# Side-chain replacements in a minibinder against a Flavobacteriales mannosyltransferase

The starting design was a 63-residue, three-helix minibinder modelled against GDP-mannose-dependent alpha-(1-6)-phosphatidylinositol monomannoside mannosyltransferase from Flavobacteriales, possibly a single domain of the enzyme.

Target sequence: MNLSNETKIVGNICSLTKQKDVKTFIDSAKVIIENYNEEIAFVIIGDGVLKDDLKEYSELKGLNDKVYFLGFRDNVDELLPELDVLLITSLTEGLPLSIYEAFASRVPIVSTKAGGISEVVKNNETGFVSEIKDVDDLAKKVILILLNDELRNNIIENAYQLVSTKFDLKNLEENYLNYYKTLNQ

Starting design: MEEKVKEAFFNFYEGMKELRKQGLSPEEFLKKAFKVSPPLRRAVYELAAENDDEDVEEVFILF

A model of the two together, with the target as the first chain:
């Protein structure tokens, strides 16, 4: 992938499985490209059972030169700051660690309202949340962030303050122990 | 495979506990926490590459 420094980058970092609904990410990318006039690229960082199906879907949509499947990457901490927007399109989530990683990296989030995401991503405060599978609203909110530096800067600072003060190891400990018991059954 | 993910969860959790004991500022803690998560993320994504969505869905709640 060879992109200019002026190219905006919208990404998702996730397993390539049904619950992450990466087809909605790809559909949103198409709407954004049709309505955003500057250079833009979309990156999908991850792996999973749907990888080949998703690549084929992107190709059928004519997006080969705009949507890039980068595979699994160990260096998420280096990649997150390179994104202009993290776009999450999941059908279901718990409390994804990637939300906190993005907050700490000052990357604005546009997301579906899957699971616990709405507990920390609040419209106009720490990011944007759309209805599940709402491609047009997701695209609109991504474009809004890309065009409005003042809004973007307020959102990323609010999100950074949230993660800096509220990331709680005790809650993580409790959630991990409960989840670990489920895996052992 | 699921046992590999369970071990990765344990190691991640122990790593986070050790980081918290260091008395780091929130900024320093978050920066170092990103270095502890990659082995767990790798294990989860490898399981996702080999399995049906339904079997691995709850594991991916964290990522």
């Amino acid at each position: 992938m060879n992109l200019s420094n002026e190219t905006k980058i919208v990404g998702n970092i996730c397993s390539l499985t049904k619950q992450k609904d990466v087809k909605t990410f790809i559909d949103s990318a198409k709407v954004i490209i049709e309505n955003y006039n500057e250079e833009i690229a979309f990156v999908i960082i991850g792996d999973g059972v749907l990888k080949d199906d998703l690549k084929e879907y992107s190709e059928l949509k004519g997006l080969n030169d705009k949507v890039y499947f980068l595979g699994f990457r160990d260096n998420v901490d280096e990649l997150l700051p390179e994104l202009d927007v993290l776009l999450i399109t999941s059908l279901t989530e718990g409390l994804p660690l990637s939300i906190y990683e993005a907050f700490a990296s000052r990357v604005p989030i546009v997301s579906t309202k899957a699971g616990g995401i709405s507990e920390v991503v609040k419209n106009n405060e720490t990011g944007f949340v759309s209805e599940i599978k709402d491609v047009d609203d997701l695209a609109k909110k991504v474009i809004l962030i890309l065009l409005n530096d003042e809004l973007r800067n307020n959102i990323i600072e609010n999100a950074y303050q949230l993660v800096s003060t509220k990331f709680d190891l005790k809650n993580l400990e409790e959630n991990y122990l409960n989840y670990y018991k489920t895996l052992n059954q | 495979m699921e046992e590999k993910v369970k071990e990765a969860f344990f190691n991640f959790y122990e790593g986070m506990k050790e980081l918290r004991k260091q008395g780091l500022s929130p900024e320093e803690f978050l920066k170092k926490a990103f270095k502890v998560s990659p082995p767990l993320r790798r294990a989860v994504y490898e399981l996702a590459a080999e399995n049906d969505d339904e079997d691995v869905e709850e594991v991916f709640i964290l990522f």

Helix 1 lay along the target's C-terminal helix, from L169 to N184. Helix 2 ran past target F167, E101 and F72 toward V49, while helix 3 and the tail met the target around Q19 and E93–L97. Nothing was measured in a lab: all structures were predicted, and each effect was judged by a computed interface score.

## Helix 2 and its surroundings

The first mutant was P26M+R42I. Binder P26 had rested on target S164, while R42 lay against target F72 and formed a salt bridge with D74. Predicted affinity was lower. The complex could not be modelled reliably, so losing the charge pair or the rigid proline remained only possible causes.

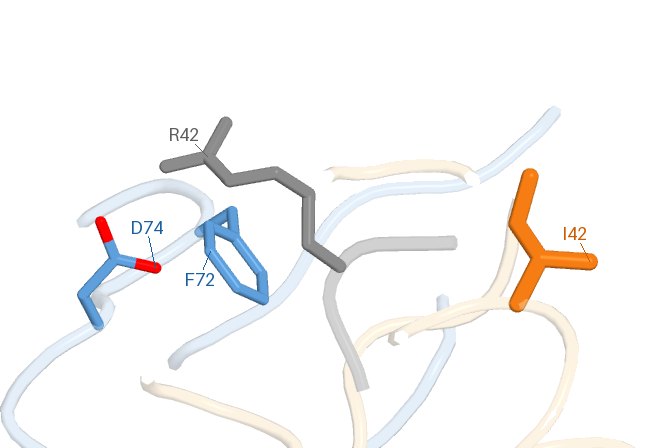
R42I overlaid on the earlier pose near target F72 and D74, with the old side chain gray, the new one orange and target residues blue. Here and below, any dashes link polar atoms that lie close in one sampled model; only those that persist from model to model count as bonds in the text.

P26A+Y45R changed the same proline along with binder Y45, which had hydrogen-bonded to the backbone of target C14 and touched S15, G46 and F72. Computed binding went down, again without a trustworthy pose. Arginine may fit a ring's site badly, although both mutants so far had also removed P26.

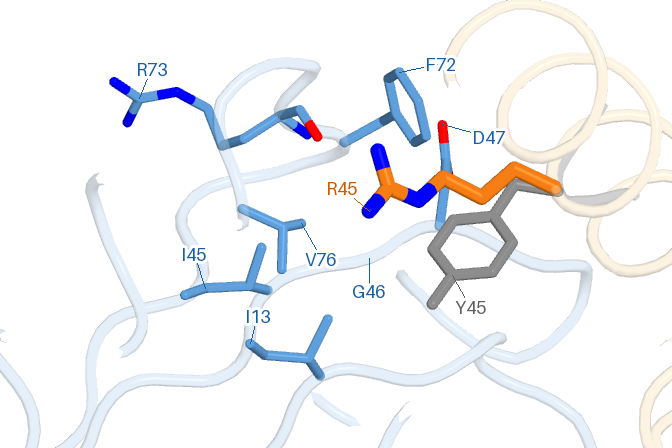
Y45R overlaid on the earlier pose near target G46, D47 and F72.

In L30V+K31H+I61E, binder L30 had touched target A104, V163 and F167, K31 had no stable partner, and I61 lay against target E93 and G94. This was a better predicted binder and became the current lead. V30 sat against target Y100, E101 and F167, H31 hydrogen-bonded to E101 and touched A104 and S105, and E61 made a backbone hydrogen bond with G94. The added polar contacts may have helped, but no single replacement could be credited.

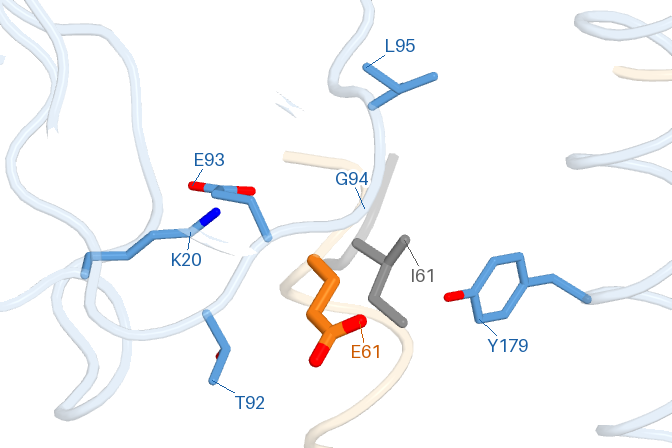
I61E beside target T92, E93 and G94.

E27V replaced a binder glutamate that had hydrogen-bonded to target Y160 and leaned on S164. Predicted affinity was much higher, and V27 was kept. Valine touched both residues without the hydrogen bond, and binder F63 gained a backbone bond to target S15. This patch probably prefers a compact nonpolar group to a carboxylate, which is costly to strip of water.

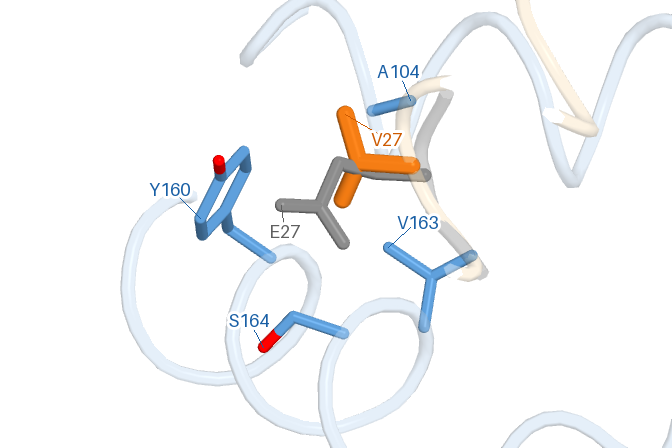
E27V beside target Y160 and S164.

Next came A33V+S37L+A49Y. Binder A33 and S37 had only grazed target L97, with S37 also near V76, and A49 touched target G48. The mutant was inferior by the score. V33 and L37 both reached L97 and Y49 stayed on G48, but binder P26 lost target F167 and Y45 lost C14. The extra bulk may have disturbed the seating of helix 2.

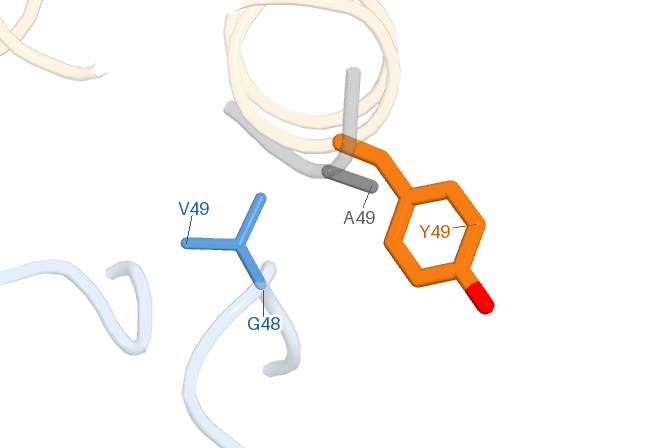
A49Y near target G48 and V49.

## Around target Y176 and F72

M16L+L62I altered binder M16, which touched target L172, E173 and Y176, and L62, which lay against target Y176 and Y179. Computed binding was essentially unchanged, so the current lead stayed. L16 lost only L172 and I62 kept both tyrosines, suggesting that similar aliphatic groups could substitute here.

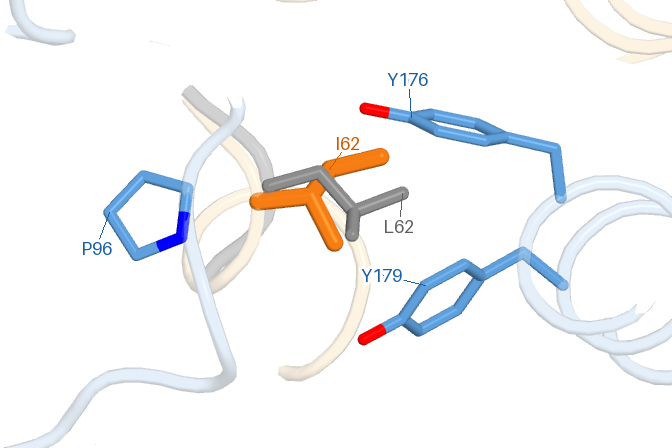
L62I beside target Y176 and Y179.

F34M+Y45F+L62M also changed the tyrosine-facing L62. Binder F34 had nestled among target V76, D77, L80, L97, S98 and E101, and Y45 had bonded to the target's C14 backbone. The combination was computed to be unfavorable. M62 kept its partners, but M34 no longer reached L80, and F45 lost the hydrogen bond and its contact with D47. A less well filled pocket or the missing hydroxyl could account for it.

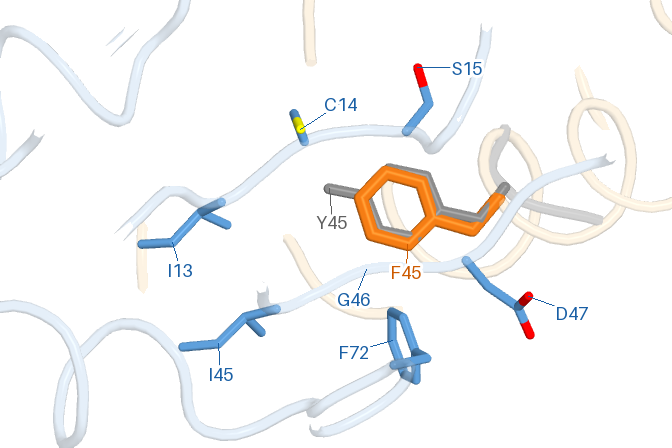
Y45F among target C14, S15, G46 and F72.

## The tail and the middle of the interface

F60S+L62I paired the earlier L62 replacement with one at binder F60, which had covered target T17 and Q19 and made a backbone bond to K20. Computed binding went up, and both were carried forward. S60 kept that bond and added one to target S15, while I62 gained a backbone bond with L97. Serine plausibly suited this polar loop, though F60S was never tried alone. Binder R42 lost its salt bridge to target D74, so that pair appeared dispensable.

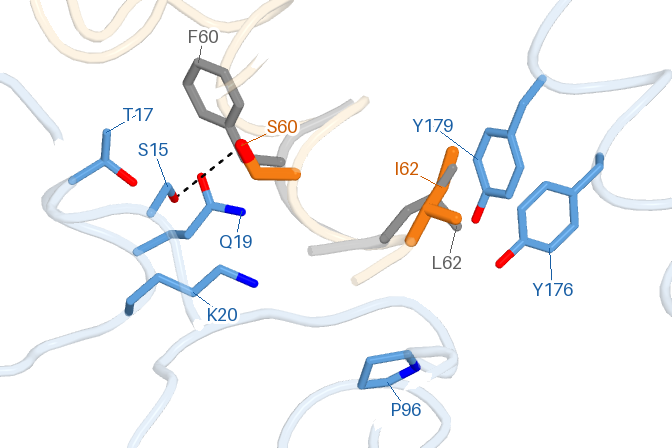
F60S and L62I with target S15, Q19, K20, Y176 and Y179.

S37R replaced the binder serine that just brushed target V76 and L97. Predicted affinity was far lower, and no dependable pose emerged. A long, charged side chain probably had no room between those hydrophobic residues, consistent with leucine here having been part of a poorer mutant.

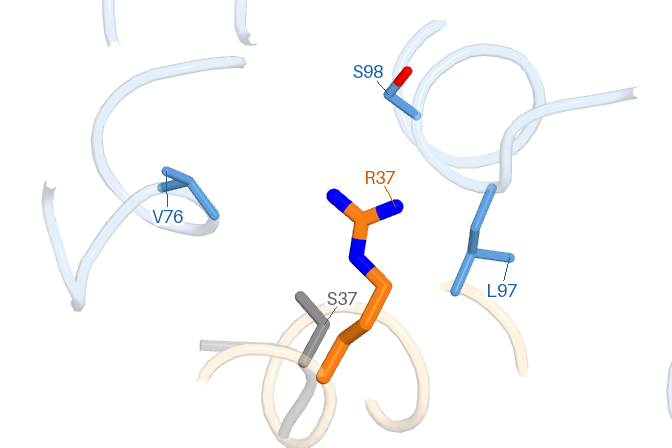
S37R near target V76, L97 and S98.

## Helix 1 and contacts across the binder

In F12I+K35R, binder F12 had rested on target Y176 and K35 on D77. The result was a far poorer predicted binder. I12 still touched Y176 and R35 formed a salt bridge with D77, yet binder D52 lost target T17 and K18, and S60 lost S15. The local contacts did not explain the drop, although removing the ring may have altered the binder's own packing.

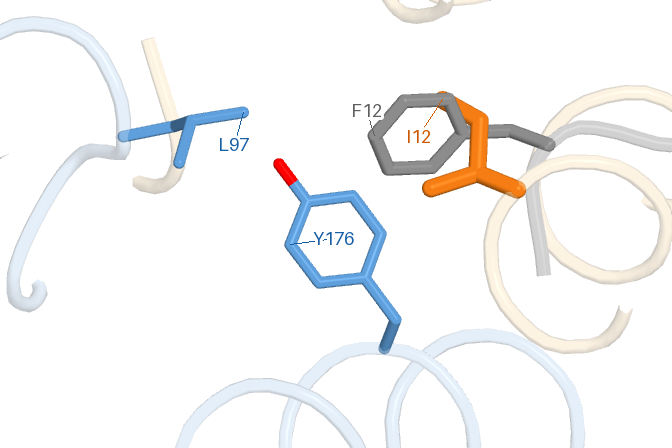
F12I near target L97 and Y176.

F10K+E57Y changed binder F10, which touched target Y180, and E57, which met target Q19 through packing and a backbone hydrogen bond. It was superior by the score and became the current lead. K10 stayed on Y180, Y57 lay against Q19 without the bond, and binder S60 switched its hydrogen bond from target S15 to Q19. A better fit around Q19 was plausible, but the two replacements were not separated.

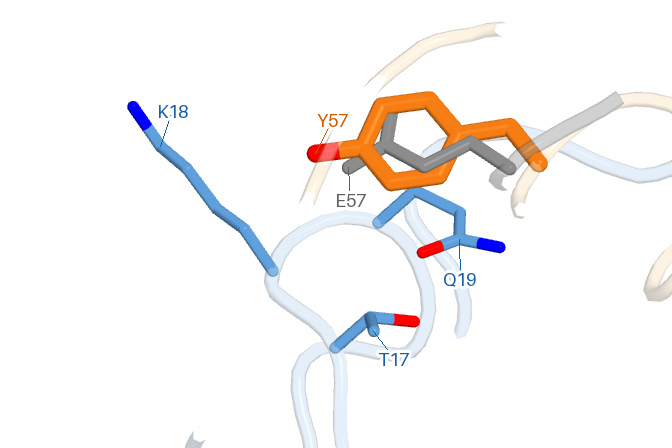
E57Y beside target T17, K18 and Q19.

F9Q+K35P involved binder F9, seated among target Y176, Y179, Y180 and L183, and K35, still against target D77. Computed binding went down sharply. Neither new residue held a stable contact, the pose moved, and binder K6, K10 and F12 lost contacts with the target helix. Glutamine likely could not replace a hydrophobic anchor, and proline may have distorted helix 2.

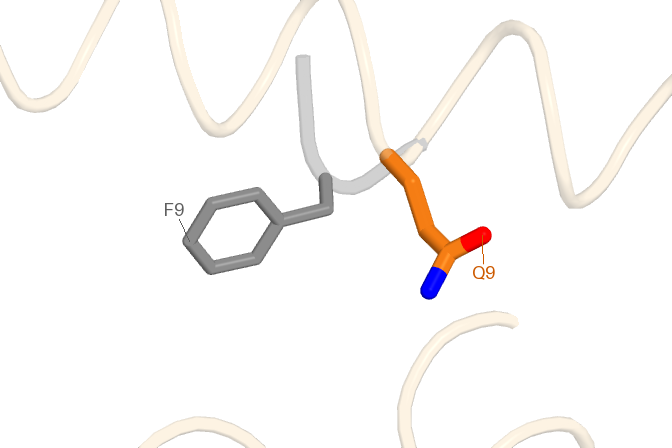
F9Q, with the earlier binder overlaid on the new pose and no target residue close enough to draw.

Before V30W+Y57K, binder V30 had touched target Y100, E101 and F167, and Y57 lay on target Q19. The pair was computed to be strongly unfavorable. W30 traded E101 and F167 for L97, V163 and L172, while K57 bonded to Q19 through its backbone and touched T92. Binder A33, P38 and Y45 each lost contacts, suggesting that the large indole shifted helix 2, though K57 may have contributed.

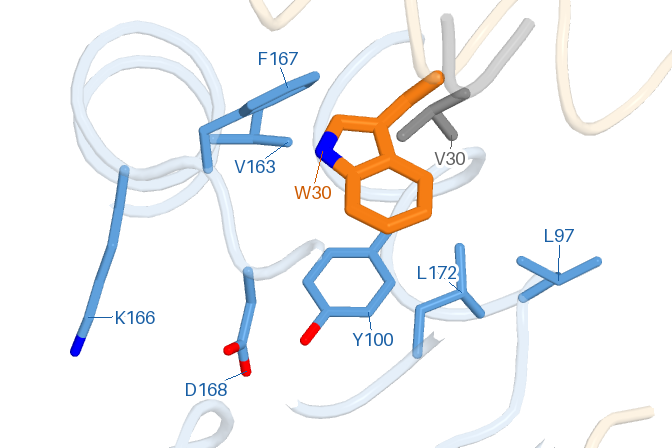
V30W among target L97, Y100, V163, F167 and L172.

N11E+M16L changed binder N11, which had no lasting target contact, and M16, by then touching only target Y176. Predicted affinity stayed about level, and neither was kept. E11 remained free of the target and L16 still met Y176, again suggesting tolerance for leucine.

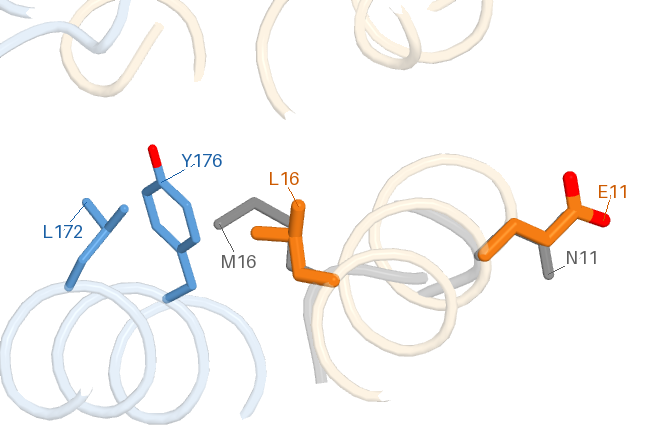
M16L and N11E, shown with target L172 and Y176.

F12Y+A48L revisited binder F12, against target Y176, together with A48, whose backbone hydrogen-bonded to target V49. The mutant was inferior by the score. Y12 kept Y176, but L48 lost the backbone bond and touched target T17, which binder D52 no longer reached. Leucine may have crowded that loop, although a cost from the added hydroxyl could not be excluded.

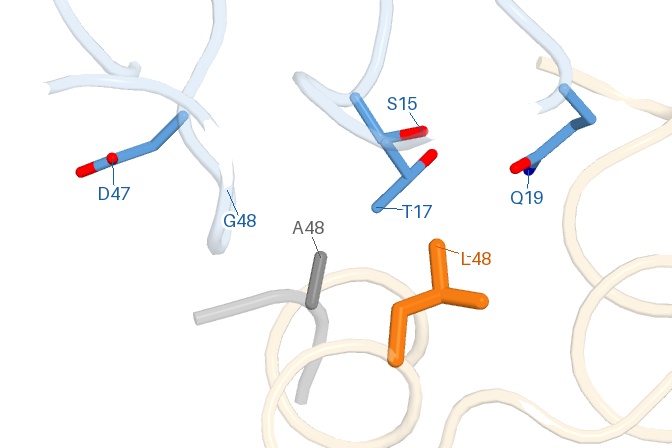
A48L near target T17, D47 and G48.

## What the target favors

The best design carried F10K+E27V+L30V+K31H+E57Y+F60S+E61 in place of I61, along with L62I. Its interface was confidently modelled, and its predicted affinity was far higher than that of the starting design.

Final design: MEEKVKEAFKNFYEGMKELRKQGLSPVEFVHKAFKVSPPLRRAVYELAAENDDEDVYEVSEIF

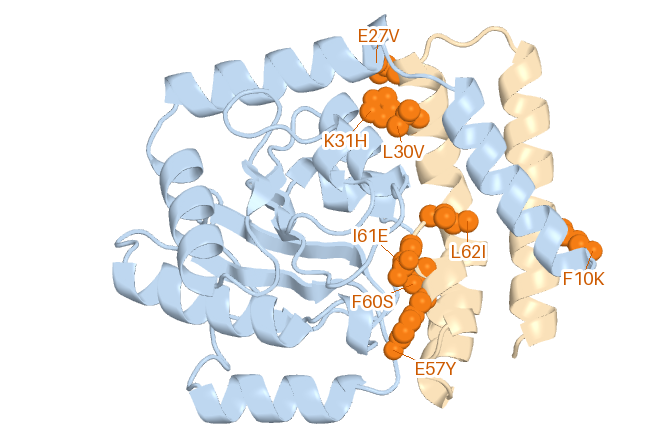
The final complex, with the target pale blue, the binder pale orange and the side chains that differ from the start as orange spheres.

The clearest predicted preferences came from single replacements: nonpolar valine rather than glutamate at binder position 27, against target Y160 and S164, and small serine rather than arginine at 37, beside target V76 and L97.

With less certainty, the predictions favor aromatic anchors on the binder: F9 and F12 at target Y176, F34 in the V76/L80/L97 pocket, and Y45 between C14 and F72. They also favor a modest aliphatic residue at 30 and histidine at 31 facing target E101. Toward the tail, they favor Y57 and a small polar residue at 60 beside target Q19, with E61, I62 and F63 making backbone bonds to target G94, L97 and S98. Binder position 16 accepted either methionine or leucine.

The models argue against added bulk at binder positions 30, 37 and 48, against replacing the aromatic anchors or P26, and against proline within helix 2. An extra salt bridge or more hydrophobic contact did not by itself ensure better predicted binding.